# Antibody substitutions against a Bacillus group-specific protein

The target was a group-specific protein from Bacillus: MSKFNSDVQGVLQRILKEKQPELLWIVNCRDFSILEIETIHELRDILADELIEKGFDEQDNINDFGRDLEKLIDVFGDLLP

The starting antibody Fv, numbered sequentially along each chain, was: VH: QVQLQESGPGLVKPSETLSLTCTVSGFPFEQNTVHWVRQAPGKGLEWLGVIAVGEDATYNTPFTSRLTISVDTSKNQFSLKLSSVTAADTAVYYCARLFTRDGGHWGQGTLVTVSS VL: EIVLTQSPDFQSVTPKEKVTITCRASQSIIDRLHWYQQKPDQSPKLLIKHASTLESGIPSRFSGSGSGTDFTLTINSLEAEDAATYYCQQFLKLPYTFGQGTKLEIK

Modelled complex:
Amino acid sequence: MSKFNSDVQGVLQRILKEKQPELLWIVNCRDFSILEIETIHELRDILADELIEKGFDEQDNINDFGRDLEKLIDVFGDLLP
Amino acid sequence: QVQLQESGPGLVKPSETLSLTCTVSGFPFEQNTVHWVRQAPGKGLEWLGVIAVGEDATYNTPFTSRLTISVDTSKNQFSLKLSSVTAADTAVYYCARLFTRDGGHWGQGTLVTVSS
Amino acid sequence: EIVLTQSPDFQSVTPKEKVTITCRASQSIIDRLHWYQQKPDQSPKLLIKHASTLESGIPSRFSGSGSGTDFTLTINSLEAEDAATYYCQQFLKLPYTFGQGTKLEIK
Repeated sequence: MSKFNSDVQGVLQRILKEKQPELLWIVNCRDFSILEIETIHELRDILADELIEKGFDEQDNINDFGRDLEKLIDVFGDLLP
Repeated sequence: QVQLQESGPGLVKPSETLSLTCTVSGFPFEQNTVHWVRQAPGKGLEWLGVIAVGEDATYNTPFTSRLTISVDTSKNQFSLKLSSVTAADTAVYYCARLFTRDGGHWGQGTLVTVSS
Repeated sequence: EIVLTQSPDFQSVTPKEKVTITCRASQSIIDRLHWYQQKPDQSPKLLIKHASTLESGIPSRFSGSGSGTDFTLTINSLEAEDAATYYCQQFLKLPYTFGQGTKLEIK
């Protein structure tokens, strides 16, 4: 079973398909303990860049996409020591 | 250890279809993403496209009408087909994994010559 | 499409000298750039990942620097075995692209 809600799973898939397709397998990964720390940091960097680029509206308030990105960043952040 | 190996005919006639396969070992098949890159003799590297297992391929723009990249999950193989070839398609063709956590992994390459 | 332009295209160099190769991107790629070495009749070999991280097994005379649009590969004390063609490659987004290459020869 994927560790992601269906809401954010699709978001992660779209981002990785465009940016880093070598990480697409992670979208359906059942056991994140196999992820190396360097991979976790790369994922979080990709997501953070996307959050800065597209996660806010014109008034600098977080939008729905940005909230999804924050959830993903937190999921991977919880894997770090 | 991850290893990639290209295979296919070395000679293809103009206007026909170039067809190659790539096998990948040393990494779980369903987690692979394979890129195809070619290099004409004496020239630079040209990215052709990519496919992740379970996803549609993405192609470099000049090749969208002639190139098909695919996966055969029953044979654990990646494939490239390039239709309507000309002498300009003569090149060494590589399959590669370009994710660099463990370093990039390239096949040895296979020369395909397009000649009458 | 992100265009990578390398300089120089060709350089004839003396052993033990410092060599600098540059790669300029048509737009910011942050640090999403790799450097490869390719010797005749061989596959490309990864040297530097993420602009500045030396790949395991690569001699320490190789280094990379830069971010944004301007990147540099440096060989601090050239050895004869470093005669090769060098390529930069961006992996910020698809389509991935390569520089046109820099060929180094030994005098």

All structures here were computed models of the complex, and all outcomes were predictions drawn from them rather than measurements.

## Around target P21

In round 1, light Y96->H scored below the starting design, which remained the baseline. The tyrosine had hydrogen-bonded to target Q20 and the backbone of target K19. A shorter histidine may not have reached them, though the variant could not be placed reliably.

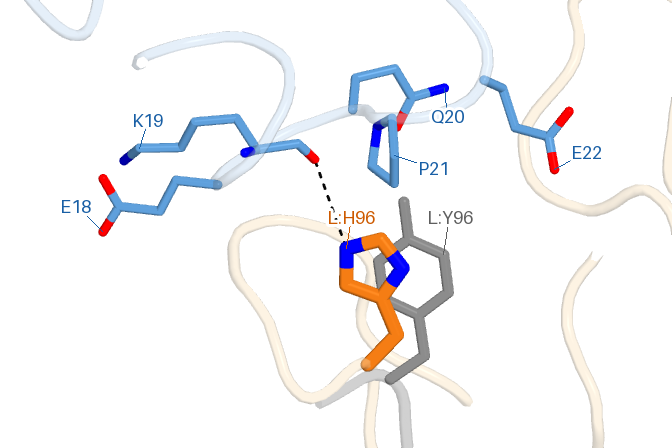
Light Y96->H near target K19 and Q20, with the old side chain gray, the new one orange and target residues blue. In every panel, a dashed line is a polar contact in that particular model; a bond that most other predictions lack is treated as absent in the text.

Round 2, heavy A52->V, made little predicted difference and was not kept. Alanine lay against target L24, and valine reached target P21 as well, so there appeared to be room for a small branched side chain but no reward for it.

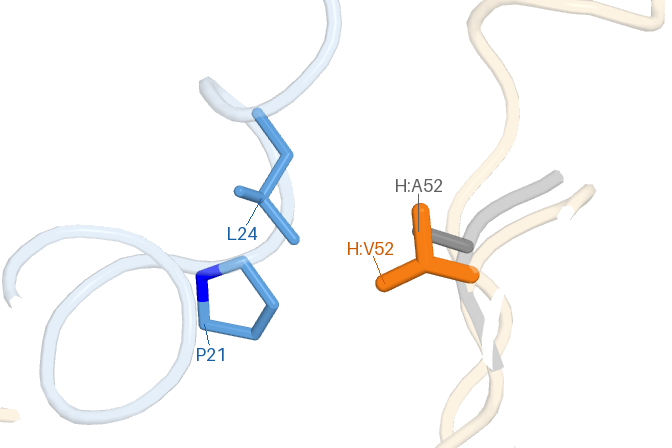
Heavy A52->V beside target P21 and L24.

## The acidic stretch from target E36 to D49

Round 3, heavy R101->I, brought a large predicted gain and became the baseline. Arginine had formed a salt bridge with target E36 and a hydrogen bond to T39, whereas isoleucine rested against target E38 and T39. A shorter, uncharged side chain may have fitted better, since exposed salt bridges often barely repay the cost of displacing water.

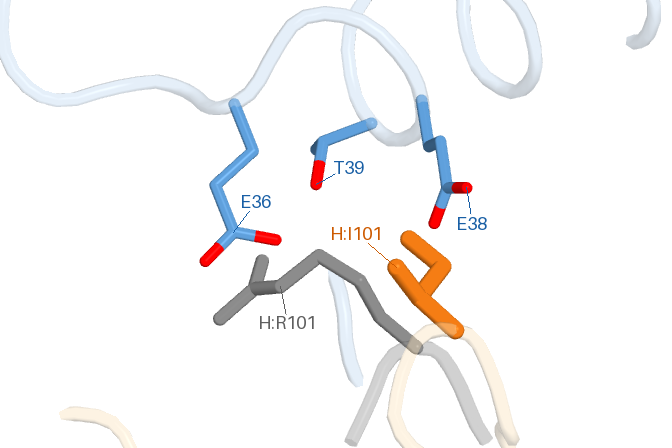
Heavy R101->I with target E36, E38 and T39.

In round 4, heavy I101->N / light K93->V scored about level with the baseline and was set aside. Asparagine retained the contact with target E38, while valine leaned on target E18, where lysine had only grazed E18 and K19. Unless the two effects cancelled, heavy position 101 did not need to be hydrophobic.

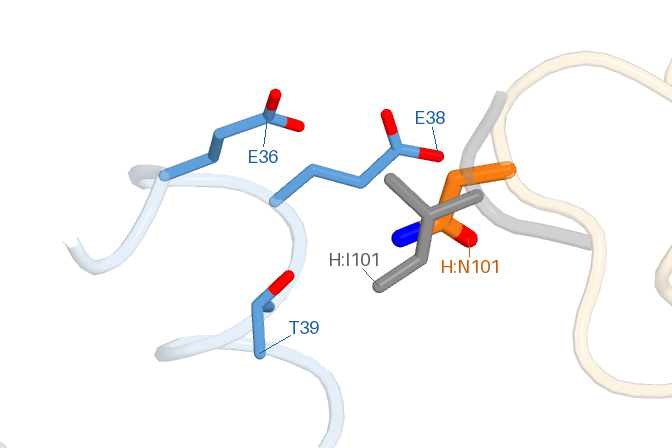
Heavy I101->N with target E36, E38 and T39.

Computed binding went down sharply with light R32->H in round 5. Arginine had made a salt bridge with target D49, which the shorter, mostly neutral histidine would struggle to replace. No dependable model of the new complex emerged to confirm this.

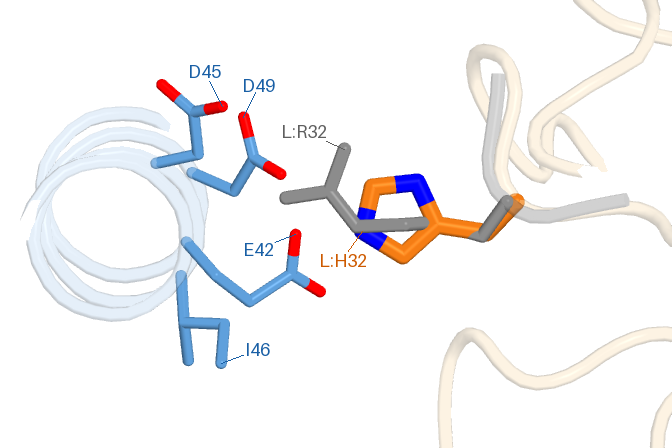
Light R32->H near target E42, D45, I46 and D49.

## Heavy-chain loops near target E22 and W25

Round 6, heavy E30->R / heavy L98->E, scored far below the baseline. Heavy E30 had no lasting target contact, while the backbone of heavy L98 hydrogen-bonded to target E22. Repulsion between the new glutamate and that target acid was plausible, but the variant's placement was uncertain and the substitutions were not separated.

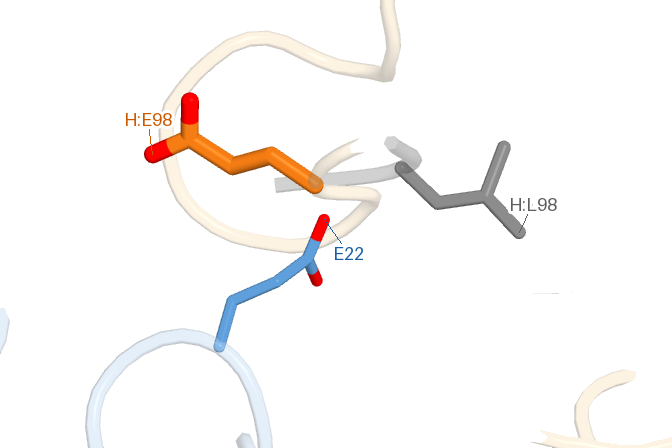
Heavy L98->E near target E22, with the variant laid onto the earlier design's pose.

In round 7, heavy E30->D was computed to be unfavorable. Aspartate only brushed target W25, and glutamate had no steady contact to lose, so the contacts did not explain the drop.

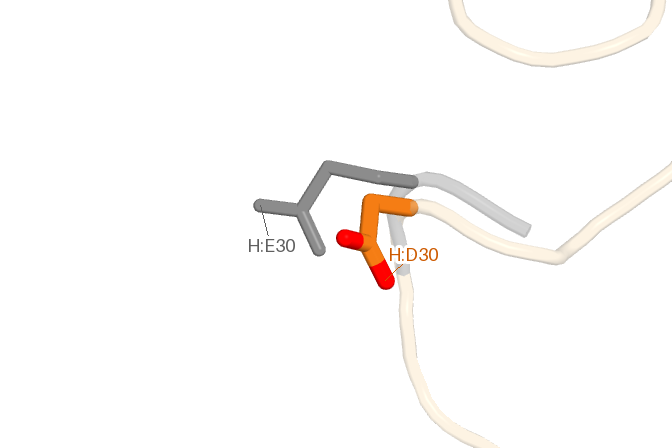
Heavy E30->D, with no target residue close enough to draw.

## Light-chain loops near target K19 and D49

Round 8, heavy T100->S / light L92->Y, gave a predicted gain, and both substitutions entered the baseline. Serine just reached target E22, where threonine had made no consistent contact. Leucine had only skimmed target K19, but tyrosine lay against it and hydrogen-bonded to it. An aromatic ring with a hydroxyl suits lysine's hydrocarbon stem and polar tip, although neither substitution was tested alone.

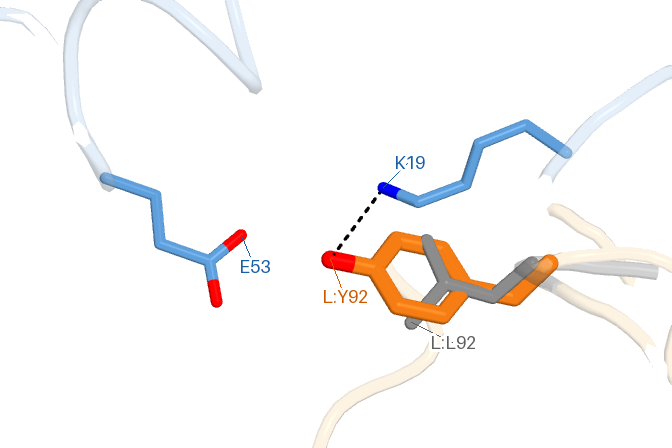
Light L92->Y with target K19 and E53.

Light I30->L / light R32->P produced a large predicted loss in round 9. Both original residues had engaged target D49, isoleucine by packing and arginine through its salt bridge. The variant had no trustworthy bound model, but proline removed the positive charge and may also have distorted the loop.

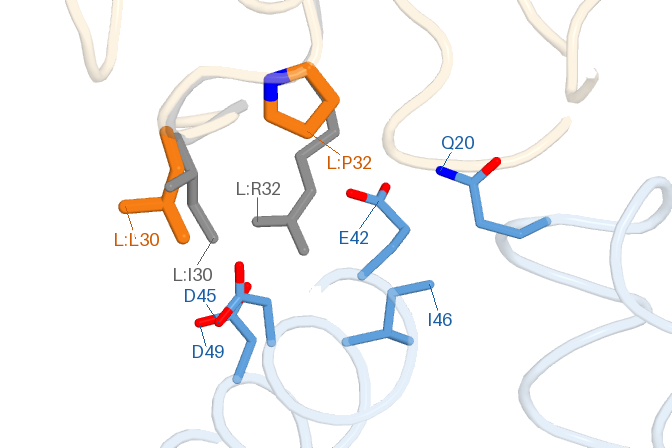
Light I30->L / light R32->P near target D45, I46 and D49, laid onto the earlier design's pose.

In round 10, light L94->N / light Y96->D was computed to be strongly unfavorable. Asparagine kept the backbone hydrogen bond with target E18 and added a bond to the target K17 backbone, but gave up leucine's packing against target P21. Aspartate lost tyrosine's bonds to target K19 and Q20, and light Y92 stopped packing against K19. The added bond apparently could not offset these losses.

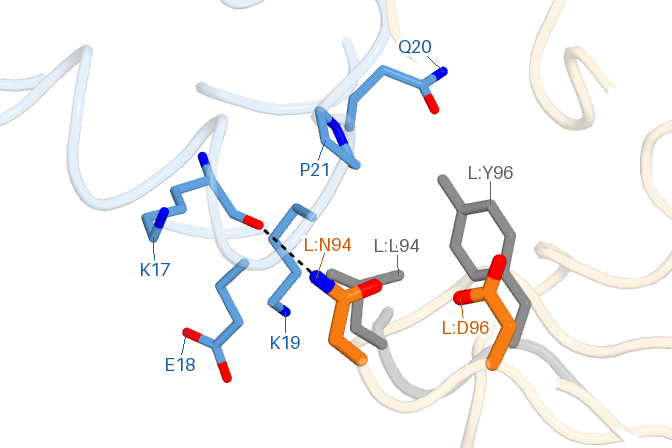
Light L94->N / light Y96->D along target K17 to P21.

## The heavy chain against target P21 to W25

Round 11, heavy A52->K / heavy D102->T, sent computed binding far down. Threonine removed a negative charge near target E36, which might have been expected to help, but lysine put a long, charged side chain where alanine had met target L24. Crowding there was one possible cause, though the complex could not be modelled with confidence.

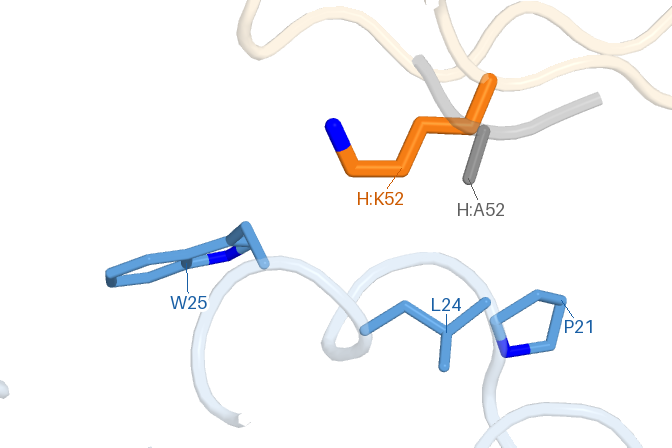
Heavy A52->K near target P21, L24 and W25.

In round 12, heavy Q31->I / heavy H35->S scored far below the baseline. Isoleucine sat against target W25, as glutamine had. Serine, however, lost histidine's hydrogen bond and packing with target E22, and heavy T33 lost its bond to the target P21 backbone. This suggested that serine was too short, without isolating its effect.

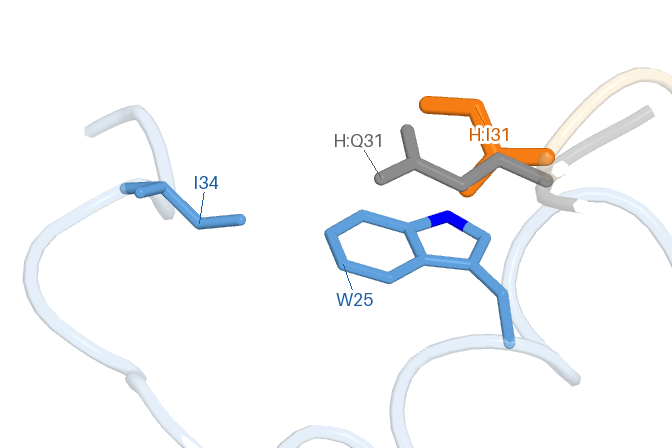
Heavy Q31->I with target W25 and I34.

Heavy H35->Y / heavy F99->E was a large predicted loss in round 13. Tyrosine still hydrogen-bonded to target E22 but lacked histidine's packing. Phenylalanine had covered target Q20, E22, L23 and E42, whereas glutamate touched only E22 and lost the backbone bond to it.

Heavy S100 and light R32 gained polar contacts with target E42, but heavy V50 lost its packing with target P21, light K93 its packing with K19, and light Y96 its bond to Q20. An extra acid among the target's glutamates may have unsettled the interface.

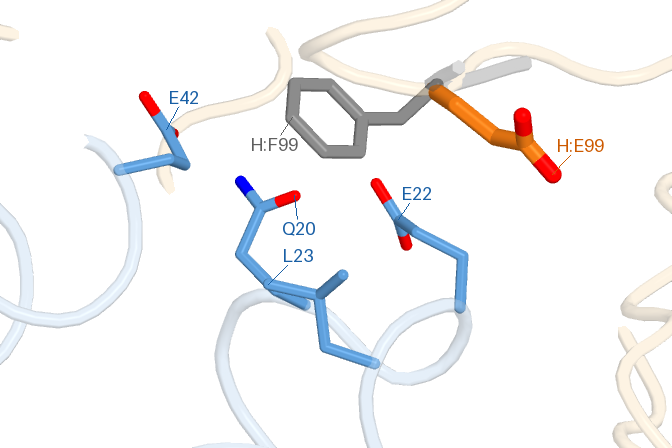
Heavy F99->E among target Q20, E22, L23 and E42.

## The CDR3 loops along target E18 to E22

In round 14, light L94->V was computed to be favorable and joined the baseline. Valine preserved the backbone hydrogen bond with target E18 and the packing against P21, and now fitted against E18 too. Its compact, branched shape seemed to suit this spot while keeping a nonpolar surface on the proline ring.

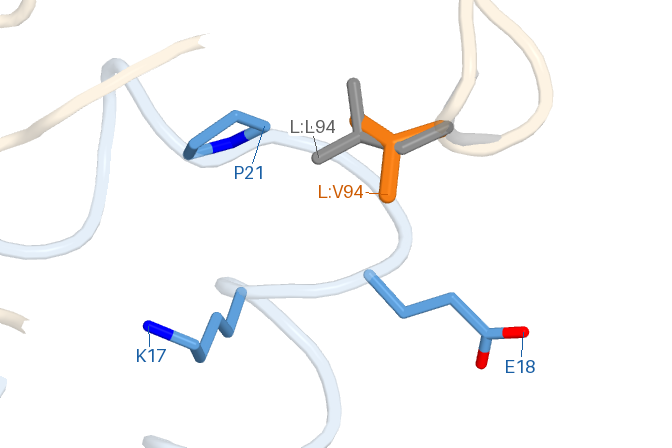
Light L94->V with target K17, E18 and P21.

Computed binding went down with heavy R97->Y in round 15. Both side chains made only glancing contact with target E22, so direct contacts offered little explanation. Losing a positive charge near that glutamate may have mattered.

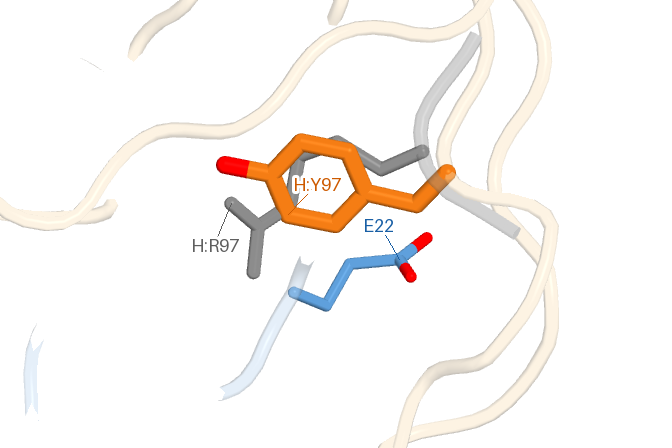
Heavy R97->Y near target E22.

Round 16, light K93->S, left predicted binding essentially unchanged, and the baseline kept its lysine. Lysine lay against target K19, while serine touched both E18 and K19, suggesting that neither length nor charge was essential here.

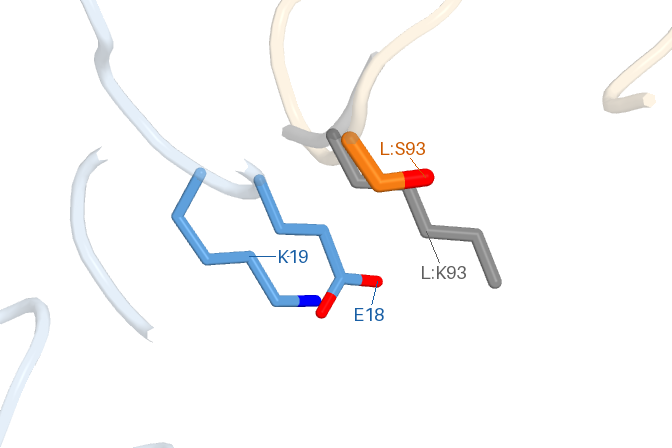
Light K93->S beside target E18 and K19.

In round 17, heavy T58->S / heavy L98->E scored far below the baseline. Serine, like threonine, scarcely reached target K17. Glutamate kept the backbone bond to target E22, but heavy H35 lost its packing there, and heavy F99 came away from target Q20 and E42. New contacts from heavy S100 to target Q20 and heavy I101 to target L23 did not compensate. Both pairs containing heavy L98->E had fared badly, consistent with charge repulsion but short of proving it.

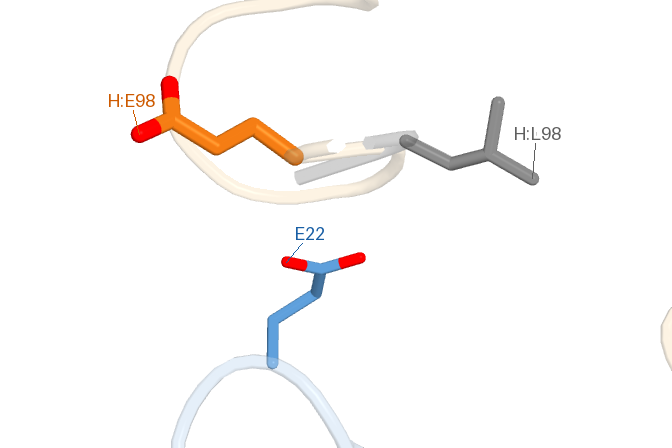
Heavy L98->E beside target E22.

Round 18, heavy F99->G, gave a predicted gain and became the baseline. Glycine kept the backbone bond to target E22 while giving up the ring's packing against target Q20 and E42. Heavy S100 now hydrogen-bonded to both, reaching Q20 through its backbone, and heavy R97 settled against target E22, although light H50 lost its bond to target E42. Removing the ring may have given the loop the room and flexibility to match this polar surface.

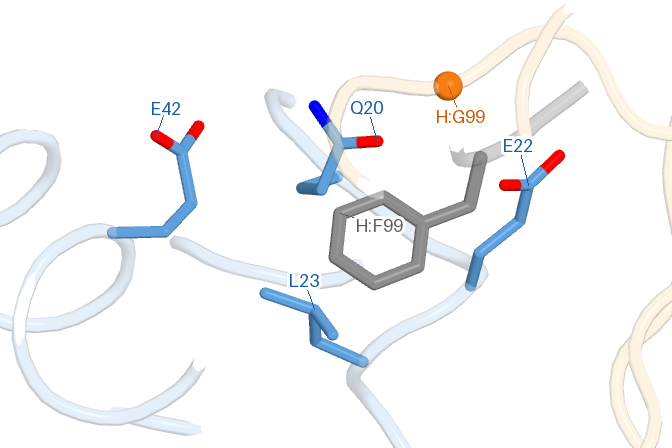
Heavy F99->G among target Q20, E22, L23 and E42.

## The whole interface

The best design combined heavy F99->G / T100->S / R101->I with light L92->Y / L94->V. It scored far above the start, and its interface was modelled with confidence.

Its sequence was: VH: QVQLQESGPGLVKPSETLSLTCTVSGFPFEQNTVHWVRQAPGKGLEWLGVIAVGEDATYNTPFTSRLTISVDTSKNQFSLKLSSVTAADTAVYYCARLGSIDGGHWGQGTLVTVSS VL: EIVLTQSPDFQSVTPKEKVTITCRASQSIIDRLHWYQQKPDQSPKLLIKHASTLESGIPSRFSGSGSGTDFTLTINSLEAEDAATYYCQQFYKVPYTFGQGTKLEIK

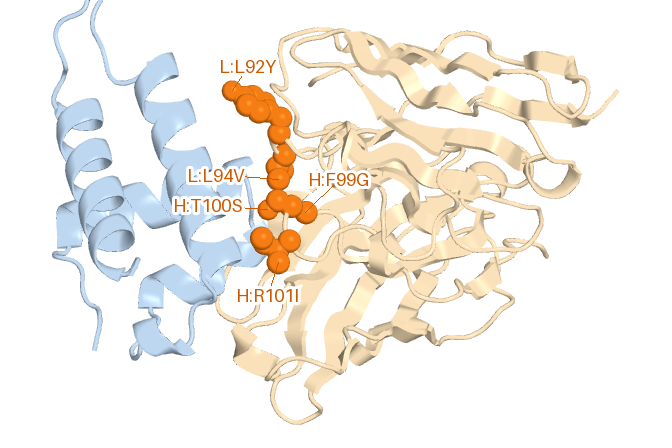
The final complex, with the target pale blue, the binder pale orange and side chains that differ from the start as orange spheres.

The predictions favored a binder anchored around target E18 to E22. Target E22 was held by histidine at heavy 35, a salt bridge from arginine at heavy 97, and the backbone of heavy 98 and 99. Target P21 was met by compact side chains at heavy T33, heavy V50 and light V94. Tyrosines at light 92 and 96 together supplied hydrogen bonds to target K19, Q20 and E53.

Along the acidic stretch, the models preferred arginine at light 32, opposite target D49, but an uncharged glycine, serine and isoleucine at heavy 99 to 101. Positive charge was therefore useful only in particular places.

The predictions argued against replacing light R32, light Y96 or heavy R97, and against shortening heavy E30 to aspartate. With less certainty, because the substitutions came in pairs, they also disfavored replacing heavy H35, putting lysine at heavy 52, or placing glutamate at heavy 98 or 99 beside target E22.